# Reading a nanobody interface with a DUF3572 protein

The starting design is a 112-residue nanobody (VHH) that lies against a mostly helical surface of a DUF3572 domain-containing protein from Hyphomicrobiaceae, using both its framework and its CDR loops. Every structure and binding outcome here comes from computation rather than experiment.

Target sequence: MKKLKLSHEEAEIIGIQALTFIASDPAQLERFAINTGVSAESLRQRAGTSEILLACLGELLRNEPDLLMFCANSDIPPESIQIAEAVLVGTIRDAE

Starting nanobody: EVQLVESGGGLVQAGGSLRLSCVASGIGASLDETAWYRQPPGNERDWVATIVGSFTSYADSVKGRFTVSRDNAKNTLYLQMNSLEPEDTATYYCWDNDRNIWGQGTLVTVSS

In silico complex, binder last:
């Protein structure tokens, strides 16, 4: 069984990479805003929060063409995106 | 091969300012999807700021005090740090998202 755990640092880095990827392409940013309800301004103002990073990762996971493009550009295995999401969810629950 | 080299770190009093630079060099070097991170002594790296095209964003802890910018003619990323606090003490790293590479880091020490 493959190890499924990333460090908190690694998960946050992946989350920021996803945010950056989405923000780099106006068409993708528009789809993100429509699909998640997170405006481009909110993304910019609240980047780095677990809520926003999770929105970014979740959007990629729901849109396979964007996910595959992101993973190819960043050299990240697609399974690591799901793991990063899980780590960030766990971080939120631990902080409560 | 592209390399990132940070500079501009040093010792500064609380309330002071520093400007960090990150120069990209090598064949095909250009900066677009970039970020600053920092690593306080004994801790994980924390995200500080991102710039891609005209999009900029900042961690809550530095918002209003730090400004990221880029000079495309010089292939240089900047981080202007104002109103520095002892909690800003860290090694600051430049990150190129497109190439998945880090710079070597530049140490910033903020004394009270």
């Amino acid at each position: 069984m493959k190890k499924l755990k990333l460090s908190h640092e690694e998960a946050e880095i992946i989350g920021i990479q996803a945010l950056t990827f989405i923000a780099s392409d106006p068409a993708q940013l528009e789809r993100f805003a429509i699909n998640t309800g997170v405006s481009a301004e909110s993304l910019r103002q609240r980047a780095g929060t677990s809520e926003i990073l999770l929105a970014c990762l979740g959007e990629l996971l729901r849109n396979e063409p964007d996910l595959l493009m992101f993973c190819a550009n960043s050299d990240i295995p697609p399974e690591s995106i799901q793991i990063a999401e899980a780590v960030l969810v766990g971080t939120i629950r631990d902080a409560e | 091969e592209v390399q990132l080299v940070e500079s501009g770190g040093g010792l500064v009093q609380a309330g002071g300012s520093l400007r960090l630079s990150c120069v990209a060099s090598g064949i095909g070097a250009s900066l677009d999807e970039t970020a600053w991170y920092r690593q306080p002594p004994g801790n994980e790296r924390d995200w500080v700021a991102t710039i891609v095209g005209s999009f900029t964003s900042y961690a809550d802890s530095v918002k209003g005090r730090f400004t990221v910018s880029r000079d495309n003619a010089k292939n240089t990323l900047y981080l202007q740090m104002n109103s520095l606090e002892p909690e800003d003490t860290a090694t600051y790293y430049c990150w190129d998202n497109d190439r998945n590479i880090w710079g070597q880091g530049t140490l910033v020490t903020v004394s009270s």

Numbering runs sequentially along each chain and follows no antibody scheme.

In the binder's framework, E44 and R45 meet target H8 and E9, Y37 and W102 rest on target I13, and W47 covers target I16, A47 and G48. In CDR2, V52 touches target T20, A23 and S24, F55 sits among target L19, A23, L43 and R44, and S57 lies beside target R44. E33 in CDR1 leans on target T20, while W95 and N97 in CDR3 reach target Q17.

Each candidate is built on, and compared with, the best design so far, called the template.

## E33V

Does the E33V candidate gain or lose affinity? It is predicted to lose a great deal. In the template, binder E33 rests against target T20. Valine is shorter, branched and uncharged, but this candidate has no reliable bound arrangement, so the loss cannot be traced to particular contacts.

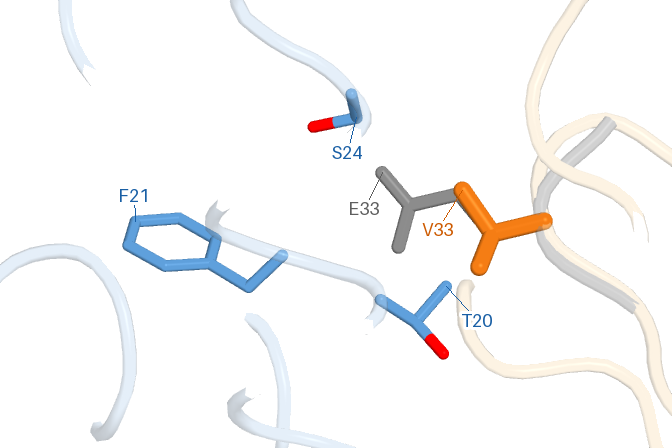
E33V is overlaid on the template's pose, with the old side chain gray, the new one orange, and target T20, F21 and S24 blue. In every panel, a dashed line is a polar contact in that particular model; some don't hold up in repeat predictions, and the text doesn't count them.

## E33D

What does E33D do to binding? It sharply weakens predicted binding. Aspartate keeps the charge of binder E33 but is one carbon shorter, and again the model cannot place the nanobody with confidence. Negative charge alone is apparently not enough beside target T20.

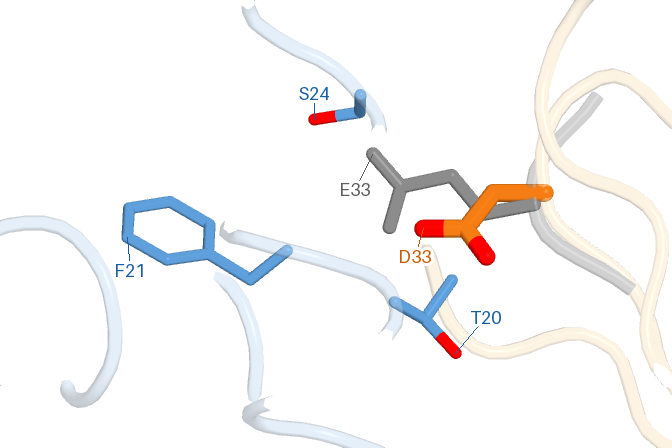
E33D is overlaid on the template's pose near target T20, F21 and S24.

## S30N

Should S30N go into an affinity-maturation round? Yes; it is predicted to boost binding, and this candidate becomes the template. Neither serine nor asparagine at this CDR1 position keeps a steady hold on the target, so the contacts do not explain the gain. An effect on loop shape is one possibility.

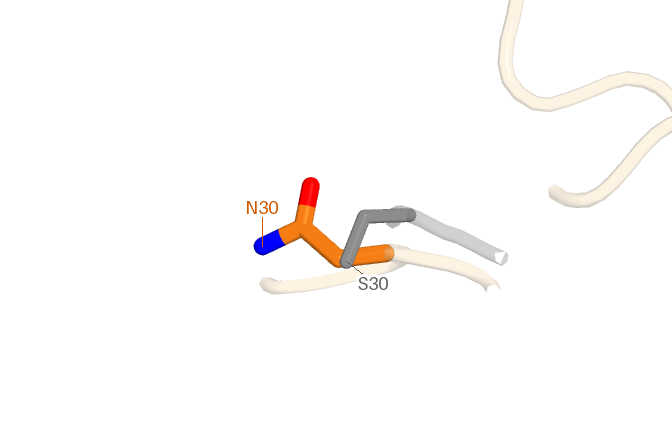
S30N is shown with no target residue close enough to draw.

## F55M

Is F55M positive, negative or null for affinity? Strongly negative, by prediction. The ring of binder F55 nestles among target L19, A23, L43 and R44, whereas the methionine candidate finds no dependable placement. Both side chains are nonpolar, which suggests that hydrophobicity alone cannot replace the flat, rigid ring.

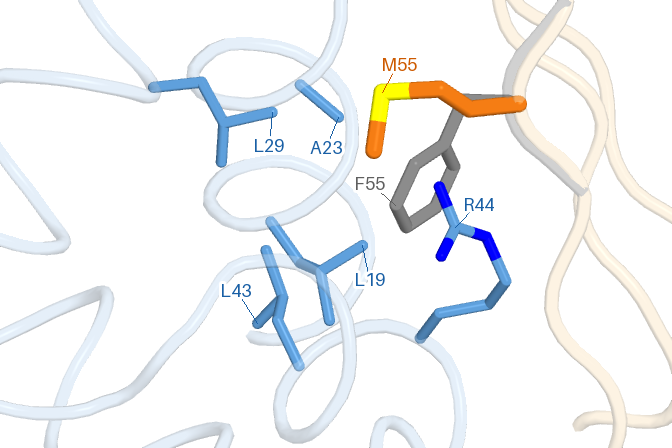
F55M is overlaid on the template's pose among target L19, A23, L29, L43 and R44.

## S57L

With S57L, would the binder hold the target more firmly? Yes, more firmly in the model, and the mutation joins S30N in the template. Binder S57 touches target R44 and hydrogen-bonds to its backbone. Leucine gives up that bond but contacts target L19, R44 and A47, and covering this largely nonpolar patch plausibly repays the loss.

Other contacts shift too. Binder F55 leaves target L19 and picks up L29 and A40, binder T50 eases off target T20, and binder N97 loses its hydrogen bond to target Q17.

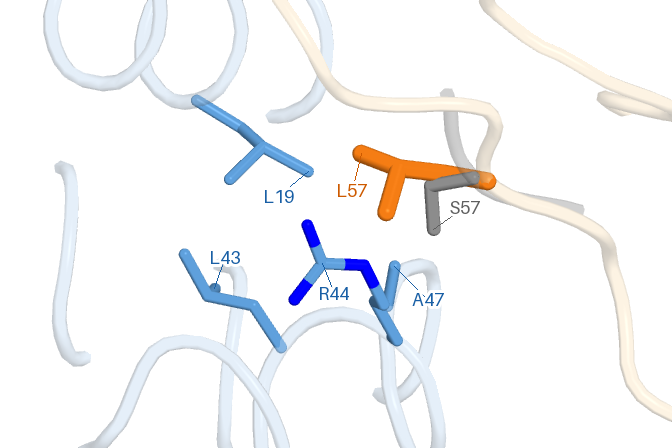
S57L is shown with target L19, L43, R44 and A47.

## F55R

Does affinity rise or fall with F55R? Predicted affinity falls steeply. Binder F55 now contacts target A23, L29, A40, L43 and R44, and arginine trades all this for a hydrogen bond to the A23 backbone. Binder V52 also loses target A23. Lost packing probably hurts, as may a positive charge near target R44.

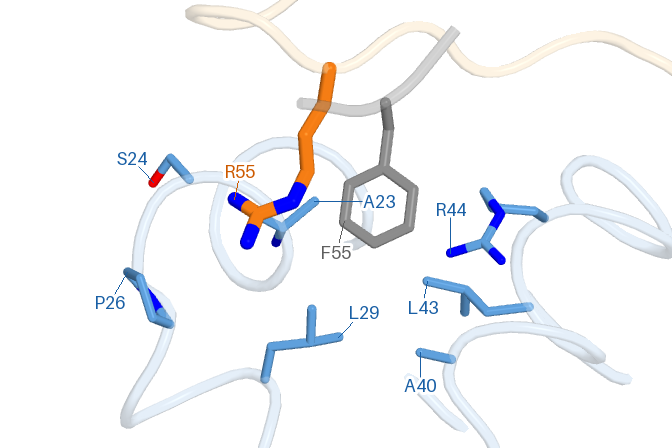
F55R is shown with target A23, S24, P26, L29, A40, L43 and R44.

## Y58N

How does Y58N affect binding? It weakens computed binding. Binder Y58, in CDR2, only grazes target A47, and asparagine only grazes target R44 and A47, while binder W95 gains contact with target I13. These changes do not account for the decline, though the tyrosine may help support its own loop.

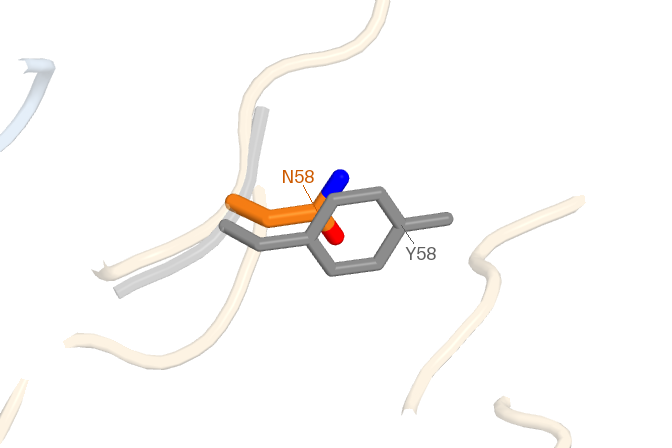
Y58N is shown with no target residue close enough to draw.

## F55Y

Does F55Y belong in an affinity-maturation round? No; it is expected to undermine binding severely. Tyrosine adds only a hydroxyl to binder F55, yet the ring keeps just target L29, losing A23, A40, L43 and R44. The polar tip may prevent it from seating as before. A new contact between binder E44 and target H8 does not compensate.

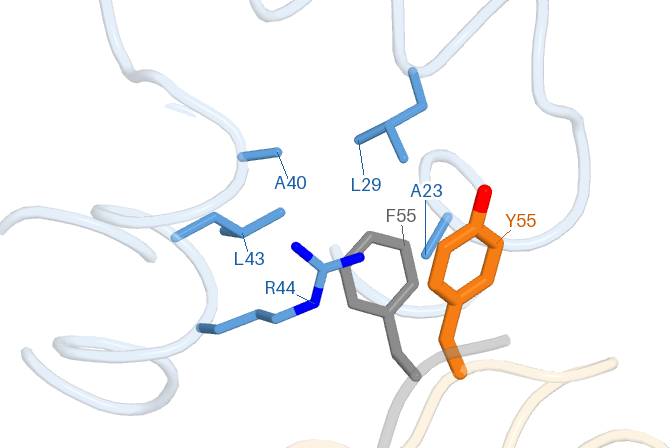
F55Y is shown with target A23, L29, A40, L43 and R44.

## T50S + D98N

How does T50S + D98N rate for affinity: positive, negative or null? Negative, the prediction says. In CDR2, binder T50 brushes target I16 and T20, and serine brushes only I16. In CDR3, binder D98 lightly touches target N73, while asparagine has no lasting partner.

Binder F55 also loses target A23 and L43, although binder L57 gains target L43 and binder E44 gains packing against target H8. The disturbed ring may matter, but neither mutation can be blamed separately.

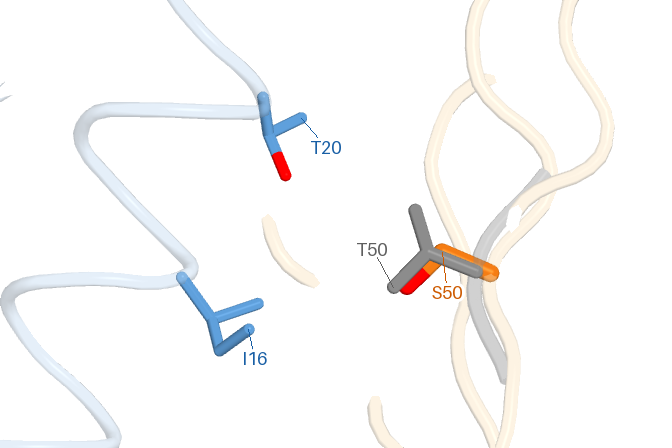
T50S is shown with target I16 and T20.

## L57D

Would L57D give the binder a firmer grip? No, a far weaker one is predicted. Binder L57 lies against target L19, R44 and A47, and with aspartate no trustworthy complex emerges. A short, charged side chain probably suits this patch poorly, because burying a carboxylate strips away its water.

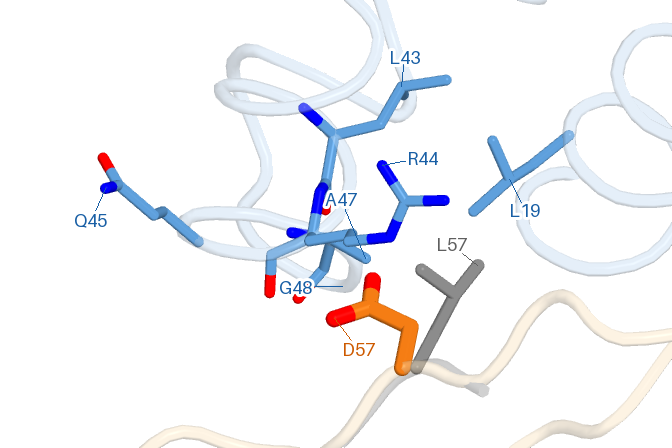
L57D is overlaid on the template's pose near target L19, L43, R44, Q45, A47 and G48.

## E33D on the current template

Does E33D gain or lose affinity with S30N + S57L in place? It is predicted to lose, though less drastically than before. Here binder E33 both touches target T20 and hydrogen-bonds to target S24. Aspartate keeps the T20 contact but not the bond, presumably for lack of reach.

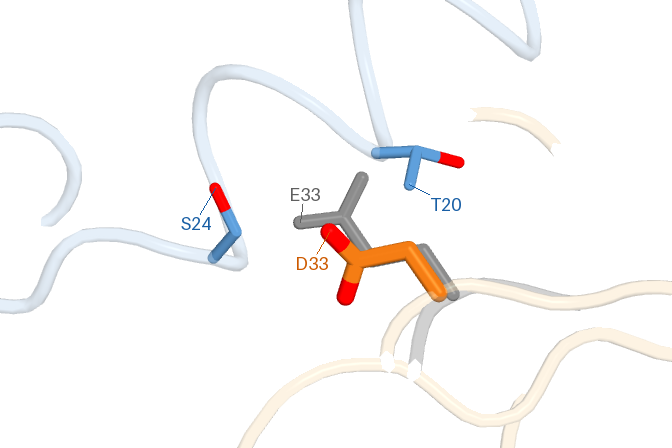
E33D is shown with target T20 and S24.

## L57M + Y58L

What does L57M + Y58L do to binding? It weakens binding in the model. Binder M57 retains leucine's partners, target L19, R44 and A47, and binder L58 skims target A47 as tyrosine does. Binder K63 gains packing against target Q45, but binder F55 loses target L29 and A40. The cost may thus be indirect, and it cannot be assigned to either mutation alone.

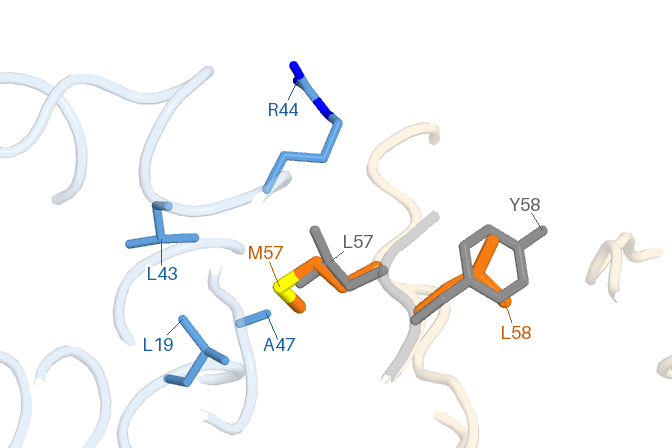
L57M + Y58L is shown with target L19, L43, R44 and A47.

## E33F

Should E33F be carried into affinity maturation? No; it is predicted to undermine binding. Phenylalanine lies against target T20 and S24 but cannot make glutamate's hydrogen bond to S24. Extra bulk at binder position 33 seems unhelpful, even though binder W95 gains contact with target I13.

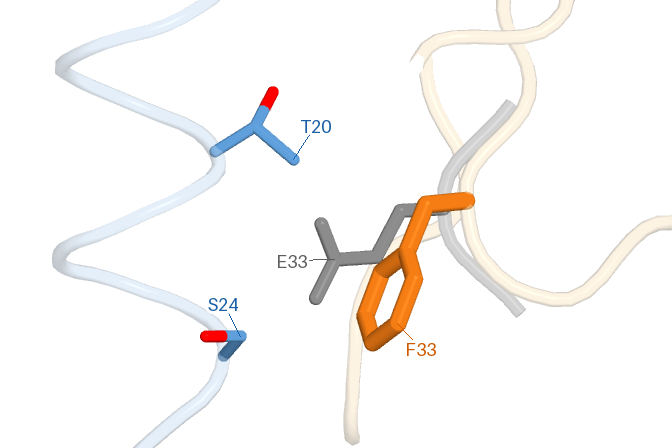
E33F is shown with target T20 and S24.

## E33S + F55E

Is E33S + F55E positive, negative or null for affinity? Positive, by prediction, and both mutations enter the template. Binder S33 loses the hydrogen bond to target S24 and scarcely reaches T20. Binder E55 gives up the ring's broad nonpolar contacts, but lies along target R44 and forms a salt bridge with it. Elsewhere, binder E44 settles against target H8 and nears the like-charged target E12.

The salt bridge is a plausible source of the gain, and would fit the poor showing of methionine, arginine and tyrosine, none of which can form it. However, neither mutation is tested alone, so the credit belongs to the pair.

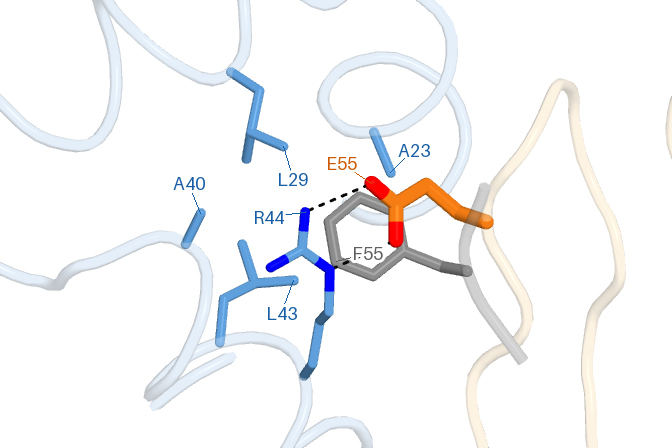
F55E is shown with target A23, L29, A40, L43 and R44.

## N100H

Would the binder hold on more firmly with N100H? No, about as firmly as before in the model, so the template stays unchanged. Binder N100, in CDR3, hydrogen-bonds to target Q17 and the backbone of S74. Histidine keeps the backbone bond and rests against target S74 and D75, but the Q17 bond disappears, as does binder W95's contact with Q17. The gains and losses seem to cancel.

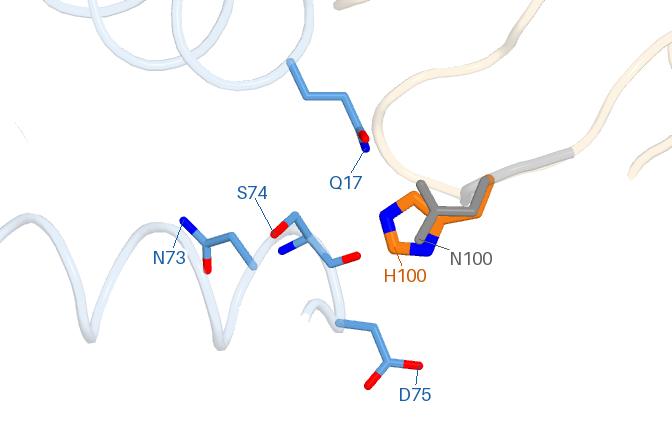
N100H is shown with target Q17, N73, S74 and D75.

## L57V

Does the L57V candidate gain or lose affinity? It loses heavily, according to the prediction. Binder V57 still touches target R44 and A47 but no longer reaches L19. Valine is nonpolar yet shorter than leucine, so reach appears to matter here. The starting serine also misses target L19.

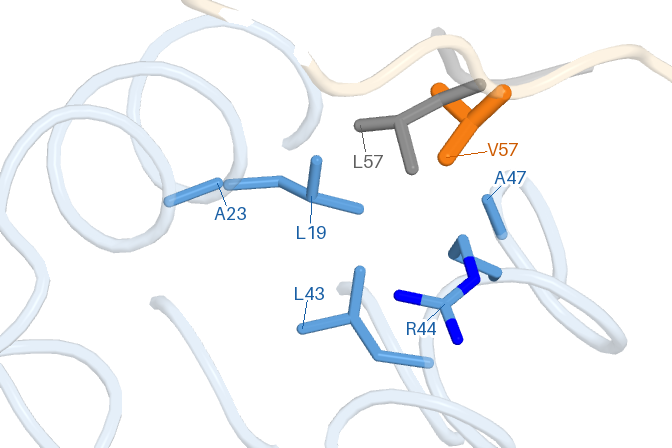
L57V is shown with target L19, A23, L43, R44 and A47.

## V52L + N97I

What happens to binding with V52L + N97I? Predicted binding weakens greatly. At binder position 52, leucine keeps target T20 but swaps S24 for A23. Binder I97 presses on target Q17 and T20, which asparagine only brushes, and binder W95 gains target I13 and I16. The added contacts do not explain the decline. Crowding around target T20 is possible, but the two mutations cannot be separated.

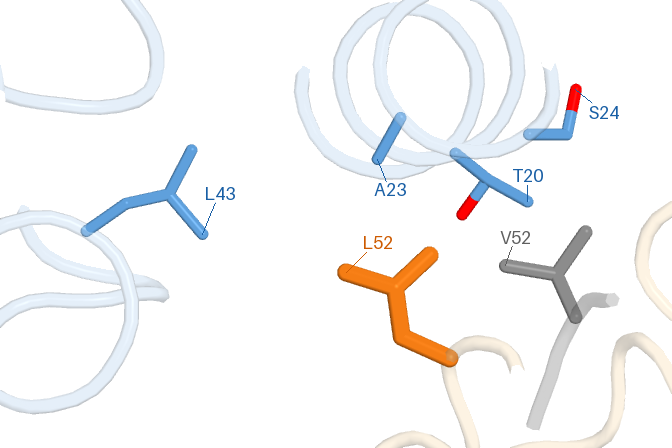
V52L is shown with target T20, A23, S24 and L43.

## The design with S30N + E33S + F55E + S57L

The best design overall carries S30N + E33S + F55E + S57L. It ranks far above the start in predicted binding, and its interface is modelled with confidence.

Final nanobody: EVQLVESGGGLVQAGGSLRLSCVASGIGANLDSTAWYRQPPGNERDWVATIVGSETLYADSVKGRFTVSRDNAKNTLYLQMNSLEPEDTATYYCWDNDRNIWGQGTLVTVSS

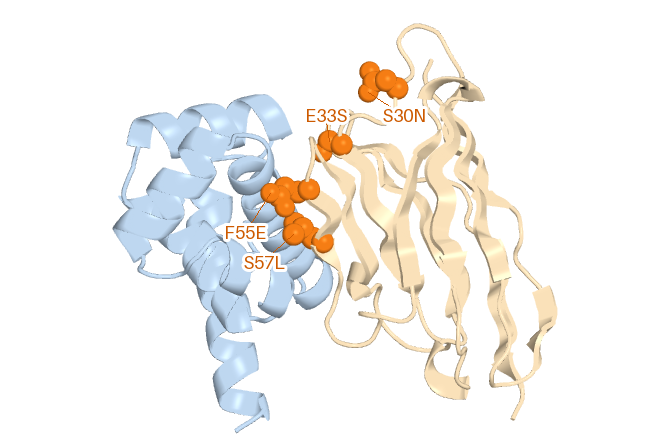
The whole final complex is shown with the target pale blue, the binder pale orange, and the side chains that differ from the start as orange spheres.

## What this target wants from a binder

The predictions favor leucine at binder position 57, nonpolar and long enough to reach target L19 as well as R44 and A47. At binder position 55, they favor glutamate paired with target R44, a result seen only alongside binder S33. With binder E33 instead, phenylalanine outranks methionine, arginine and tyrosine at 55. They also favor binder N30 and Y58, for reasons the contacts leave open.

The rest of the modelled interface comes from unchanged binder residues. Aromatic Y37, W47 and W102 cover target I13, I16 and A47, while binder E44, R45 and K63 supply hydrogen bonds, though none of these positions is varied. Binder V52 sits on target T20 and S24, and binder W95 and N100 meet target Q17, with histidine tolerated at 100.

The predictions argue against short or charged residues at binder position 57, a positive charge beside target R44, and valine, aspartate or phenylalanine at binder position 33 alongside F55. They also disfavor the pairs T50S + D98N, L57M + Y58L and V52L + N97I, the last despite its extra nonpolar contact.